Target, a DUF2922 domain-containing protein from Coprothermobacter: MVTLNLSFKTDMDKTMVLRIPDPVMDLTTQQIQEAASAIVVTGVIKSEKLGKPVQLVDANYVERTATDMLP

Starting nanobody, numbered sequentially rather than by an antibody scheme: QVQLQESGGGLVQPGGSLRLSCAASGRTVSDLPISWFRQAPGKEREFVAVAILFLGRIFYADSVQGRFTVSRDDAKNTVYLQMNSLKPEDTAVYYCAIYDLLSDGELYQYWGQGTQVTVSA

This is the structural model for those sequences.
């Protein structure tokens, strides 16, 4: 299982992470930056606890594997 | 260099439906984030939806969630906003916009001219 994690600095000087499951794996840096800018400009995502995203600070593909230990 | 043309607005009764179109030239619509905004008379422009199609994500404002749907026709280089269960408070001029990140890191927005949607009995 792979997710694309977009980490934003918020207007409250905190970190907000948007996790996108089953992402397209061949996104370019430019595409990711354009998506992040649209998220910031539109204000679509916000949190009372964390604030509004203002700047993308990291983007990672994260793979998680699970081993089934029970029959 | 990017040109946007909205169309499909009109007068419709409450509960009705309209489909707005945003035809683009100069860039392929699937390559960039595309948003819809609306502005009612005497009010500030408000967010309706943003489609980040290459990310597989579409975000909607809470006020339209479940009633409005974004789609595309790549052959026509056009993005659509399907508006169902329309209410008088949906009355506004609807705009589409594209966001392009320039090589120097500055964000540029291209706006269309708008199309009027009126929902009244």
């Amino acid at each position: 299982m792979v997710t694309l994690n977009l980490s934003f600095k918020t207007d409250m000087d905190k970190t907000m992470v948007l996790r996108i499951p089953d992402p397209v794996m061949d996104l370019t840096t430019q595409q990711i930056q354009e998506a992040a800018s649209a998220i910031v400009v539109t204000g679509v995502i916000k949190s009372e606890k964390l604030g509004k995203p203002v700047q993308l600070v990291d983007a990672n593909y994260v793979e998680r594997t699970a081993t089934d230990m029970l029959p | 260099q990017v040109q946007l043309q909205e169309s499909g607005g009109g007068l419709v009764q409450p509960g009705g439906s309209l489909r707005l179109s945003c035809a683009a030239s100069g860039r392929t619509v699937s390559d960039l984030p595309i948003s819809w905004f609306r502005q009612a008379p005497g009010k500030e422009r408000e967010f309706v939806a943003v489609a980040i199609l290459f990310l597989g994500r579409i975000f909607y404002a809470d006020s339209v969630q479940g009633r409005f749907t974004v789609s595309r026709d790549d052959a026509k280089n056009t993005v659509y906003l399907q508006m169902n269960s329309l209410k008088p408070e949906d009355t506004a001029v609807y705009y589409c916009a594209i966001y392009d990140l320039l090589s120097d890191g500055e964000l540029y927005q291209y706006w269309g001219q708008g199309t009027q949607v009126t929902v009244s009995a």

All structures and binding effects described here are computed, not measured.

## Trial 1: D100V, D104S and L107N

Together, the CDR3 replacements D100V, D104S and L107N are predicted to strengthen binding over the starting design. The binder's Asp100 sits close to the target's Glu34, placing like charges together. Valine removes that charge and only grazes the glutamate, while the backbone of neighbouring binder Leu101 gains a hydrogen bond to it.

Binder position 104 has no lasting contact either way. Asn107 gives up the leucine's packing against target Ser37 and Val41, and binder Tyr99 loses contact with target Thr42. Relief of repulsion is a plausible source of the gain, though no replacement is tested alone. This variant becomes the current lead.

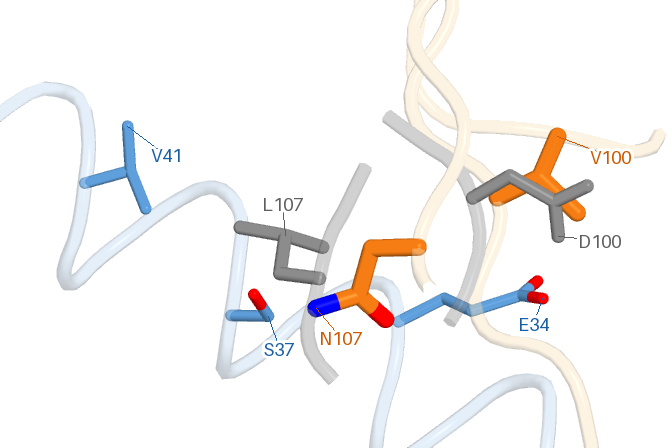
L107N and D100V beside target Glu34, Ser37 and Val41, with old side chains in gray, new ones in orange and target residues in blue. Only one of the repeated predictions is pictured each time, with dashes for its possible hydrogen bonds; the text counts only contacts that most of the models share.

## Trial 2: Y99G and S104D

With Y99G and S104D in CDR3, the modelled interface deteriorates sharply. In the current lead, binder Tyr99 lies against Ala38 and Val41 on a target helix, whereas the variant cannot be placed reliably on the target. Glycine removes the whole ring and loosens the backbone, so it is the likelier cause. S104D merely restores the starting residue at a position without a stable contact, although its share cannot be separated. Neither is kept.

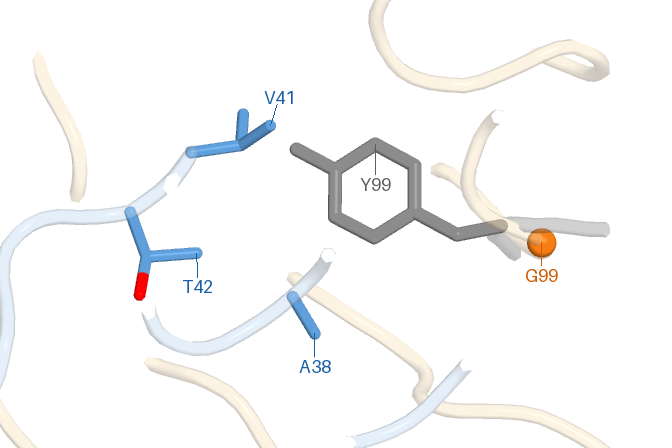
Y99G with target Ala38, Val41 and Thr42.

## Trial 3: L32F and Y99W

Pairing L32F in CDR1 with Y99W in CDR3 leaves predicted binding about the same. Binder Phe32 rests against target Glu34, which the leucine only brushes. Trp99 keeps the tyrosine's contacts with target Ala38 and Val41 and extends to Ser37 and Thr42. Elsewhere, binder Leu55 loses its packing against target Ile20. The larger rings appear to fit, but covering more surface brings no net benefit, and the current lead stays.

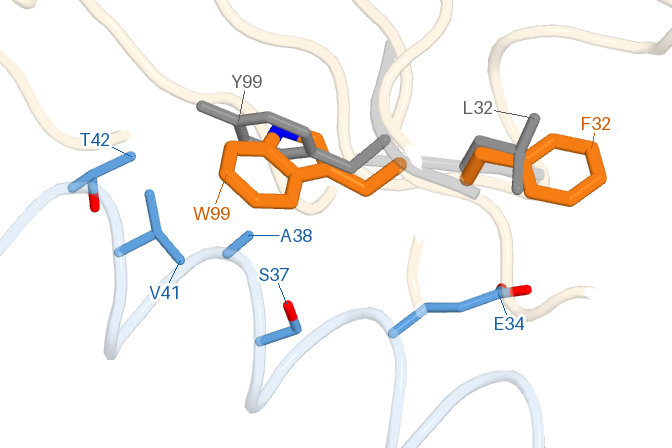
Y99W and L32F with target Glu34, Ser37, Ala38, Val41 and Thr42.

## Trial 4: I52V and L101I

I52V in CDR2 and L101I in CDR3 are together predicted to weaken binding greatly. Binder Ile52 normally meets target Ala35 and Ile39. Binder Leu101 lies against target Gln33 and Glu34, and its backbone hydrogen-bonds to Gln30 and Glu34.

The variant has no dependable bound structure, so its contacts cannot be compared. Valine may leave a gap in a hydrophobic contact, while isoleucine branches closer to the backbone and may disturb the loop's hydrogen bonds. Either conservative replacement could be responsible, and both are dropped.

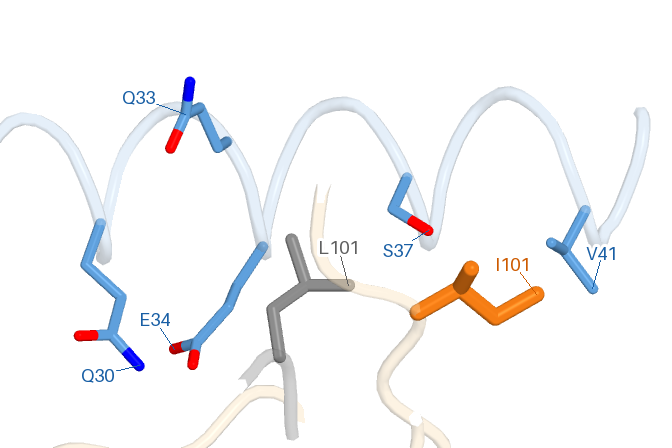
L101I laid onto the earlier design's pose, with target Gln30, Gln33, Glu34, Ser37 and Val41.

## Trial 5: L32Y and F54W

The combination of L32Y in CDR1 and F54W in CDR2 is predicted to diminish binding. Binder Tyr32, like leucine, hardly reaches target Glu34. Binder Phe54 sits against target Leu27, Gln31 and Ala35; tryptophan keeps Leu27 and Gln31 and adds a hydrogen bond to the Gln31 backbone, but loses Ala35. The bulkier ring may fit this site less well, though an effect of Tyr32 cannot be excluded. The current lead is unchanged.

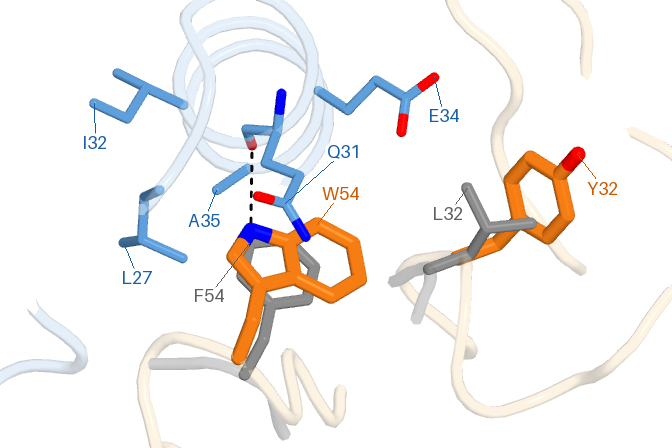
F54W and L32Y with target Leu27, Gln31, Ile32, Glu34 and Ala35.

## Trial 6: Y99F

On its own, Y99F in CDR3 is predicted to boost binding. Both rings contact target Ala38 and Val41, so a change of partners does not explain the gain. Phenylalanine lacks only the hydroxyl, and a reasonable inference is that this nonpolar patch prefers a ring with no polar group to strip of water. Phe99 joins the current lead.

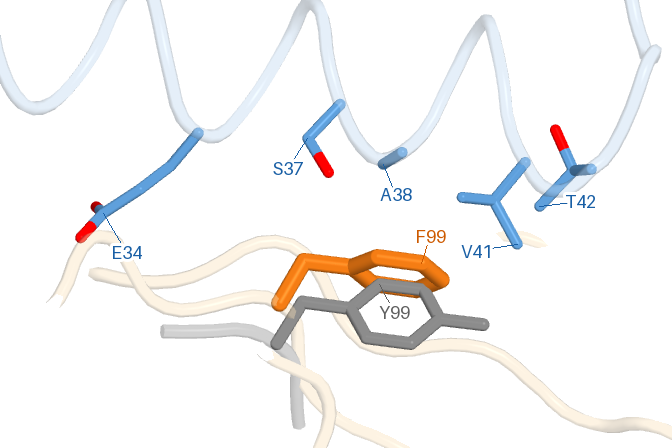
Y99F with target Glu34, Ser37, Ala38, Val41 and Thr42.

## Trial 7: V100Q

The CDR3 replacement V100Q is predicted to weaken binding substantially. Glutamine, like valine, makes only glancing contact with target Glu34, but other contacts shift. Binder Leu55 gains target Ala35, binder Phe99 gains target Thr42, and binder Leu101 loses its packing against target Gln30. Binder Asn107 trades packing for a hydrogen bond at target Ser37.

These mixed changes do not readily explain so large a loss. Since glutamine is also neutral, lacking a charge is evidently not enough here, and the compact, branched valine may help shape the loop. Val100 stays.

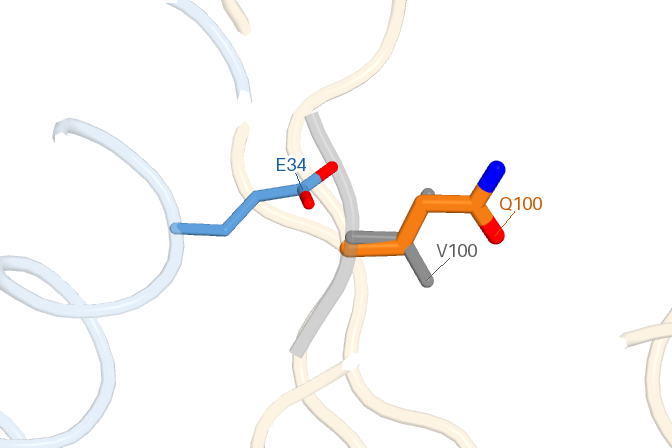
V100Q beside target Glu34.

## Trial 8: D31E and L53F

With D31E in CDR1 and L53F in CDR2, the modelled interface improves. Binder Asp31 skims target Glu34, and the longer glutamate skims Gln31 as well, with its charge unchanged. Binder position 53 has no persistent target contact as either leucine or phenylalanine. The contacts leave the gain unexplained, and both replacements pass into the current lead.

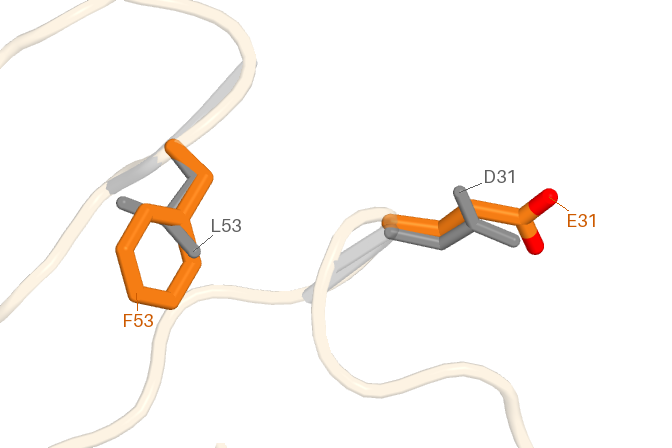
D31E and L53F, with no target residue near enough to be drawn.

## Trial 9: L55W and N107T

L55W in CDR2 with N107T in CDR3 is predicted to diminish binding severely. Binder Leu55 lightly touches a hydrophobic patch formed by target Leu4, Leu6, Ile20, Leu27 and Ala35. Tryptophan presses into that region, against Leu4, Leu6, Leu18, Ile20, Ala35 and Ile39. Binder Thr107 retains the packing that Asn107 now makes with target Ser37 and adds a hydrogen bond.

Elsewhere, binder Arg27 gains a salt bridge to target Glu34, and binder Pro33 and Phe37 reach target Ala35 and Thr42, respectively. These apparently favorable contacts do not account for the result, which cautions against judging a design by how much it touches. Both replacements are discarded.

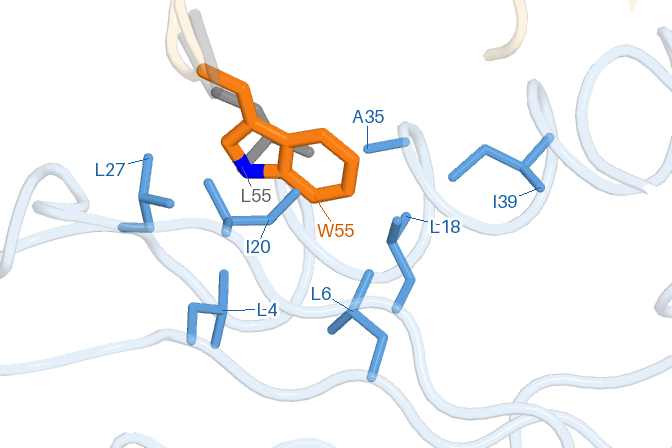
L55W with target Leu4, Leu6, Leu18, Ile20, Leu27, Ala35 and Ile39.

## Trial 10: F54L, F99Y and Q109V

Predicted binding is essentially unchanged by F54L in CDR2 combined with F99Y and Q109V in CDR3. Binder Leu54 holds target Leu27 and Gln31 but loses Ala35, which binder Leu55 picks up. Tyr99 keeps target Ala38 and Val41, and position 109 remains at the fringe of Val41. Binder Phe37 gains target Thr42, while binder Leu101 loses its backbone hydrogen bond to target Gln30.

Losing the contact between position 54 and Ala35 is thus not always costly. Reversing Y99F might be expected to hurt, so the other replacements may compensate, but this is not isolated. The current lead stands.

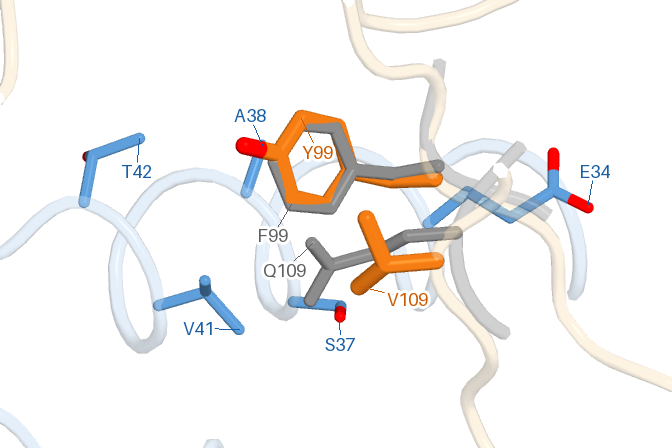
F99Y and Q109V with target Glu34, Ser37, Ala38, Val41 and Thr42.

## Trial 11: L32V and S103P

L32V in CDR1 and S103P in CDR3 are jointly predicted to strengthen binding. Binder position 32 still only grazes target Glu34, and position 103 remains without a stable contact. The differences lie elsewhere: binder Arg27 forms a salt bridge with target Glu34, binder Arg57 hydrogen-bonds to the backbone of target Arg19, and binder Leu101 loses its backbone bond to target Gln30.

Valine and proline both restrict backbone motion, so they may act indirectly by settling the loops. Neither can be credited alone, and both enter the current lead.

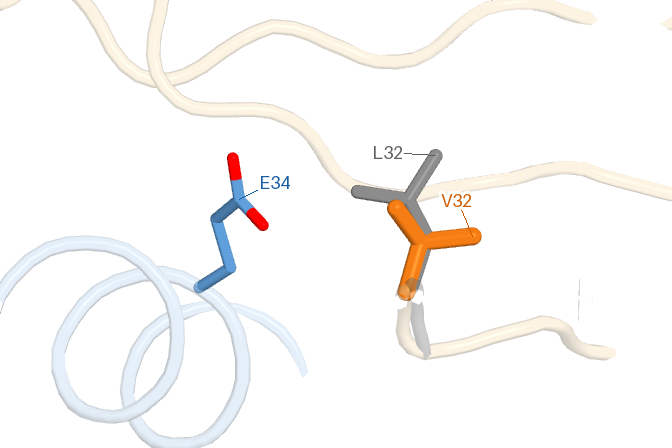
L32V beside target Glu34.

## Trial 12: I34V and Y108V

I34V in CDR1 and Y108V in CDR3 make no appreciable difference to predicted binding. Neither binder position engages the target consistently, before or after. The hydrogen bond from binder Arg57 to the backbone of target Arg19 disappears, which suggests that it contributes little. The replacements are not carried forward.

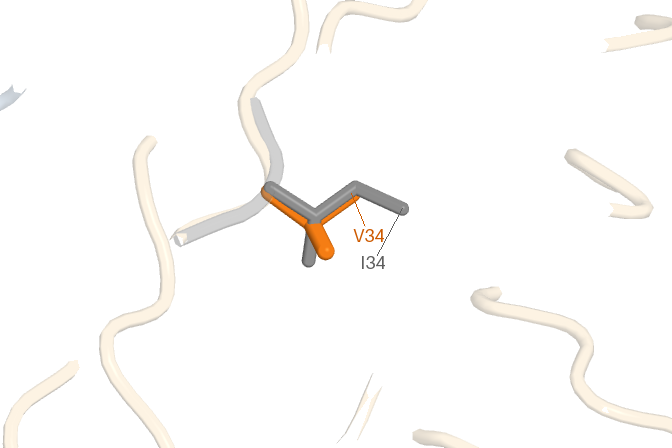
I34V, with no target residue near enough to be drawn.

## Trial 13: R57L

After R57L in CDR2, predicted binding holds roughly level. Binder Arg57 lies against Ile20 on a target strand and hydrogen-bonds to the backbone of neighbouring Arg19. Leucine preserves the nonpolar contact, but its side chain cannot make the bond. This single replacement supports the view that the bond is dispensable. The current lead retains arginine.

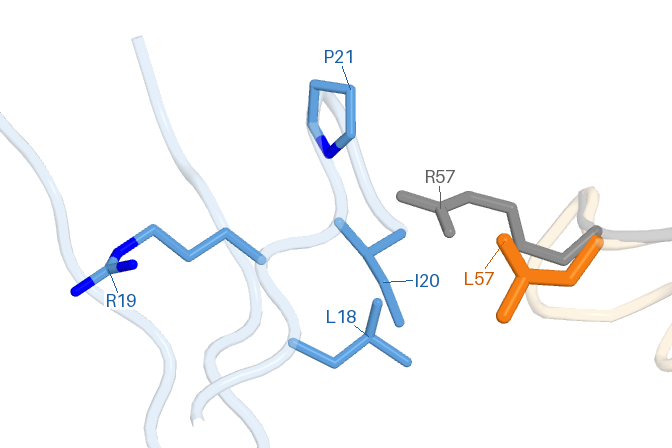
R57L with target Leu18, Arg19, Ile20 and Pro21.

## Trial 14: E106R and Y108V

With E106R and Y108V in CDR3, the modelled interface neither improves nor deteriorates noticeably. The old and new residues all lack sustained target contact, which probably explains why a charge reversal and the removal of a ring are tolerated together. Neither replacement is adopted.

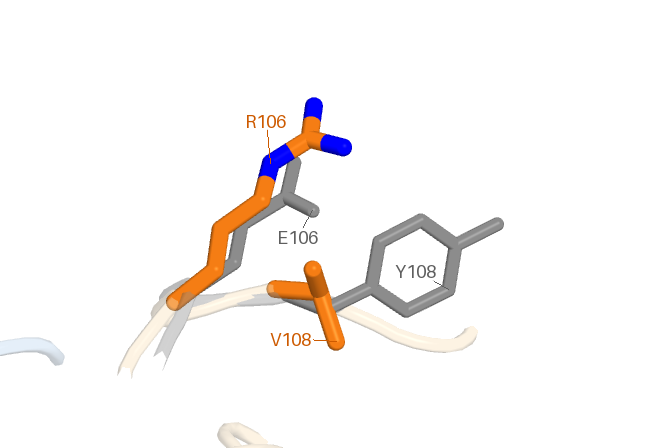
E106R and Y108V, with no target residue near enough to be drawn.

## Trial 15: P33G

P33G in CDR1 is predicted to weaken binding by a wide margin. Binder Pro33 rests against Glu34 and Ala38 on the target helix, whereas glycine keeps no lasting contact. Proline supplies both a compact nonpolar surface and a constrained backbone, and losing either could explain the decline. Pro33 remains in the current lead.

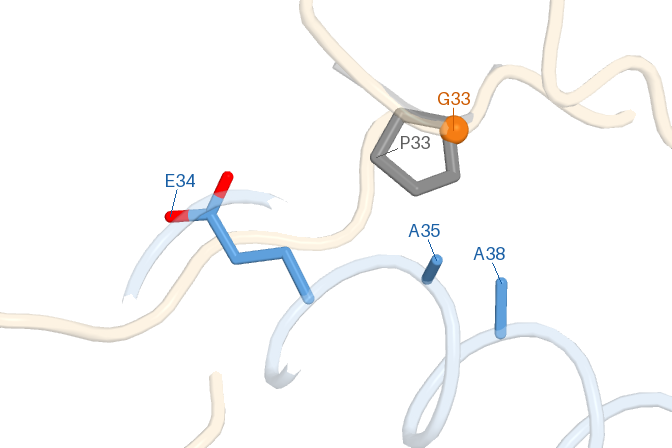
P33G with target Glu34, Ala35 and Ala38.

## Trial 16: N107Q

The CDR3 replacement N107Q is predicted to diminish binding. Glutamine keeps the asparagine's packing against target Ser37 and adds a hydrogen bond to it, but binder Leu101 loses its packing against target Gln30. Accommodating the longer side chain may shift the loop at a cost that the new bond does not repay. Asn107 is retained.

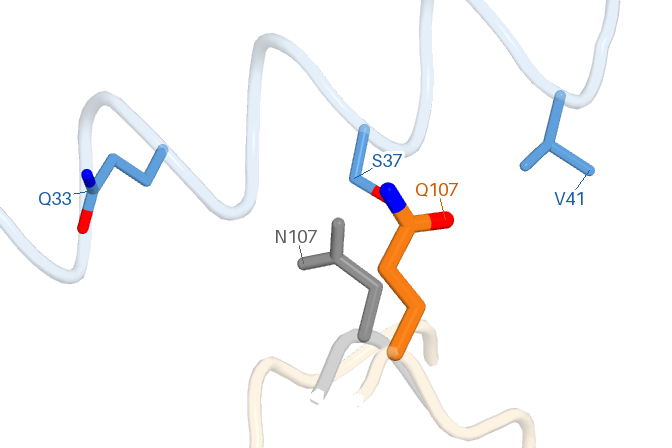
N107Q with target Gln33, Ser37 and Val41.

## The final design

The best design overall comes from trial 11 and carries D31E, L32V, L53F, Y99F, D100V, S103P, D104S and L107N. Its interface is modelled with confidence, and it is predicted to bind far better than the starting nanobody.

Final sequence: QVQLQESGGGLVQPGGSLRLSCAASGRTVSEVPISWFRQAPGKEREFVAVAIFFLGRIFYADSVQGRFTVSRDDAKNTVYLQMNSLKPEDTAVYYCAIFVLLPSGENYQYWGQGTQVTVSA

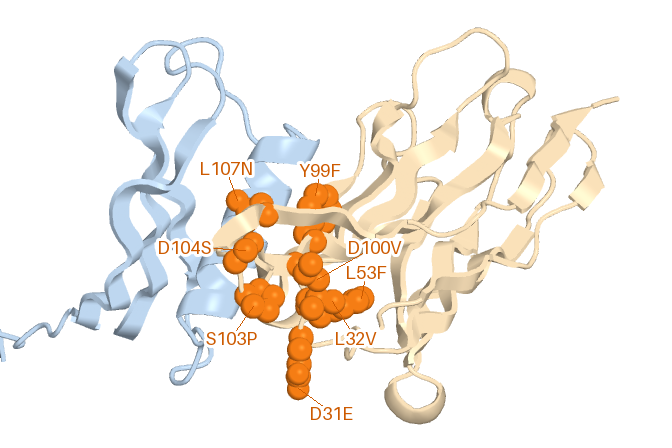
The whole final complex, with the target in pale blue, the binder in pale orange and side chains that differ from the start as orange spheres.

## What this target wants from a binder

The predictions favor a mostly nonpolar surface fitted along the target's helical stretch from Gln30 to Thr42. The clearest evidence comes from single replacements in the binder: proline is preferred to glycine at 33, phenylalanine to tyrosine at 99, and valine to glutamine at 100. Binder Ile52, against target Ala35 and Ile39, and binder Leu101, against target Gln30, Gln33 and Glu34, are also worth preserving, although they are only tested together.

Around this core, the models favor phenylalanine or possibly leucine at binder position 54, leucine at 55, and asparagine over glutamine at 107. Either arginine or leucine at 57 can cover target Ile20. Binder Phe47, Val50 and Phe59 cover the target's Thr42, Val44 and Ile45 patch, and binder Arg27 pairs with target Glu34, but these positions are never varied.

The predictions argue against glycine at binder position 33 and, on evidence from combined replacements, against glycine at 99, a negative charge at 100 and tryptophan at 54 or 55. Added bulk or an extra hydrogen bond is no assurance of better predicted binding. Some gains instead come from loop positions that scarcely meet the target, as with the pair at 31 and 53 and the pair at 32 and 103, while the nonpolar core stays in place.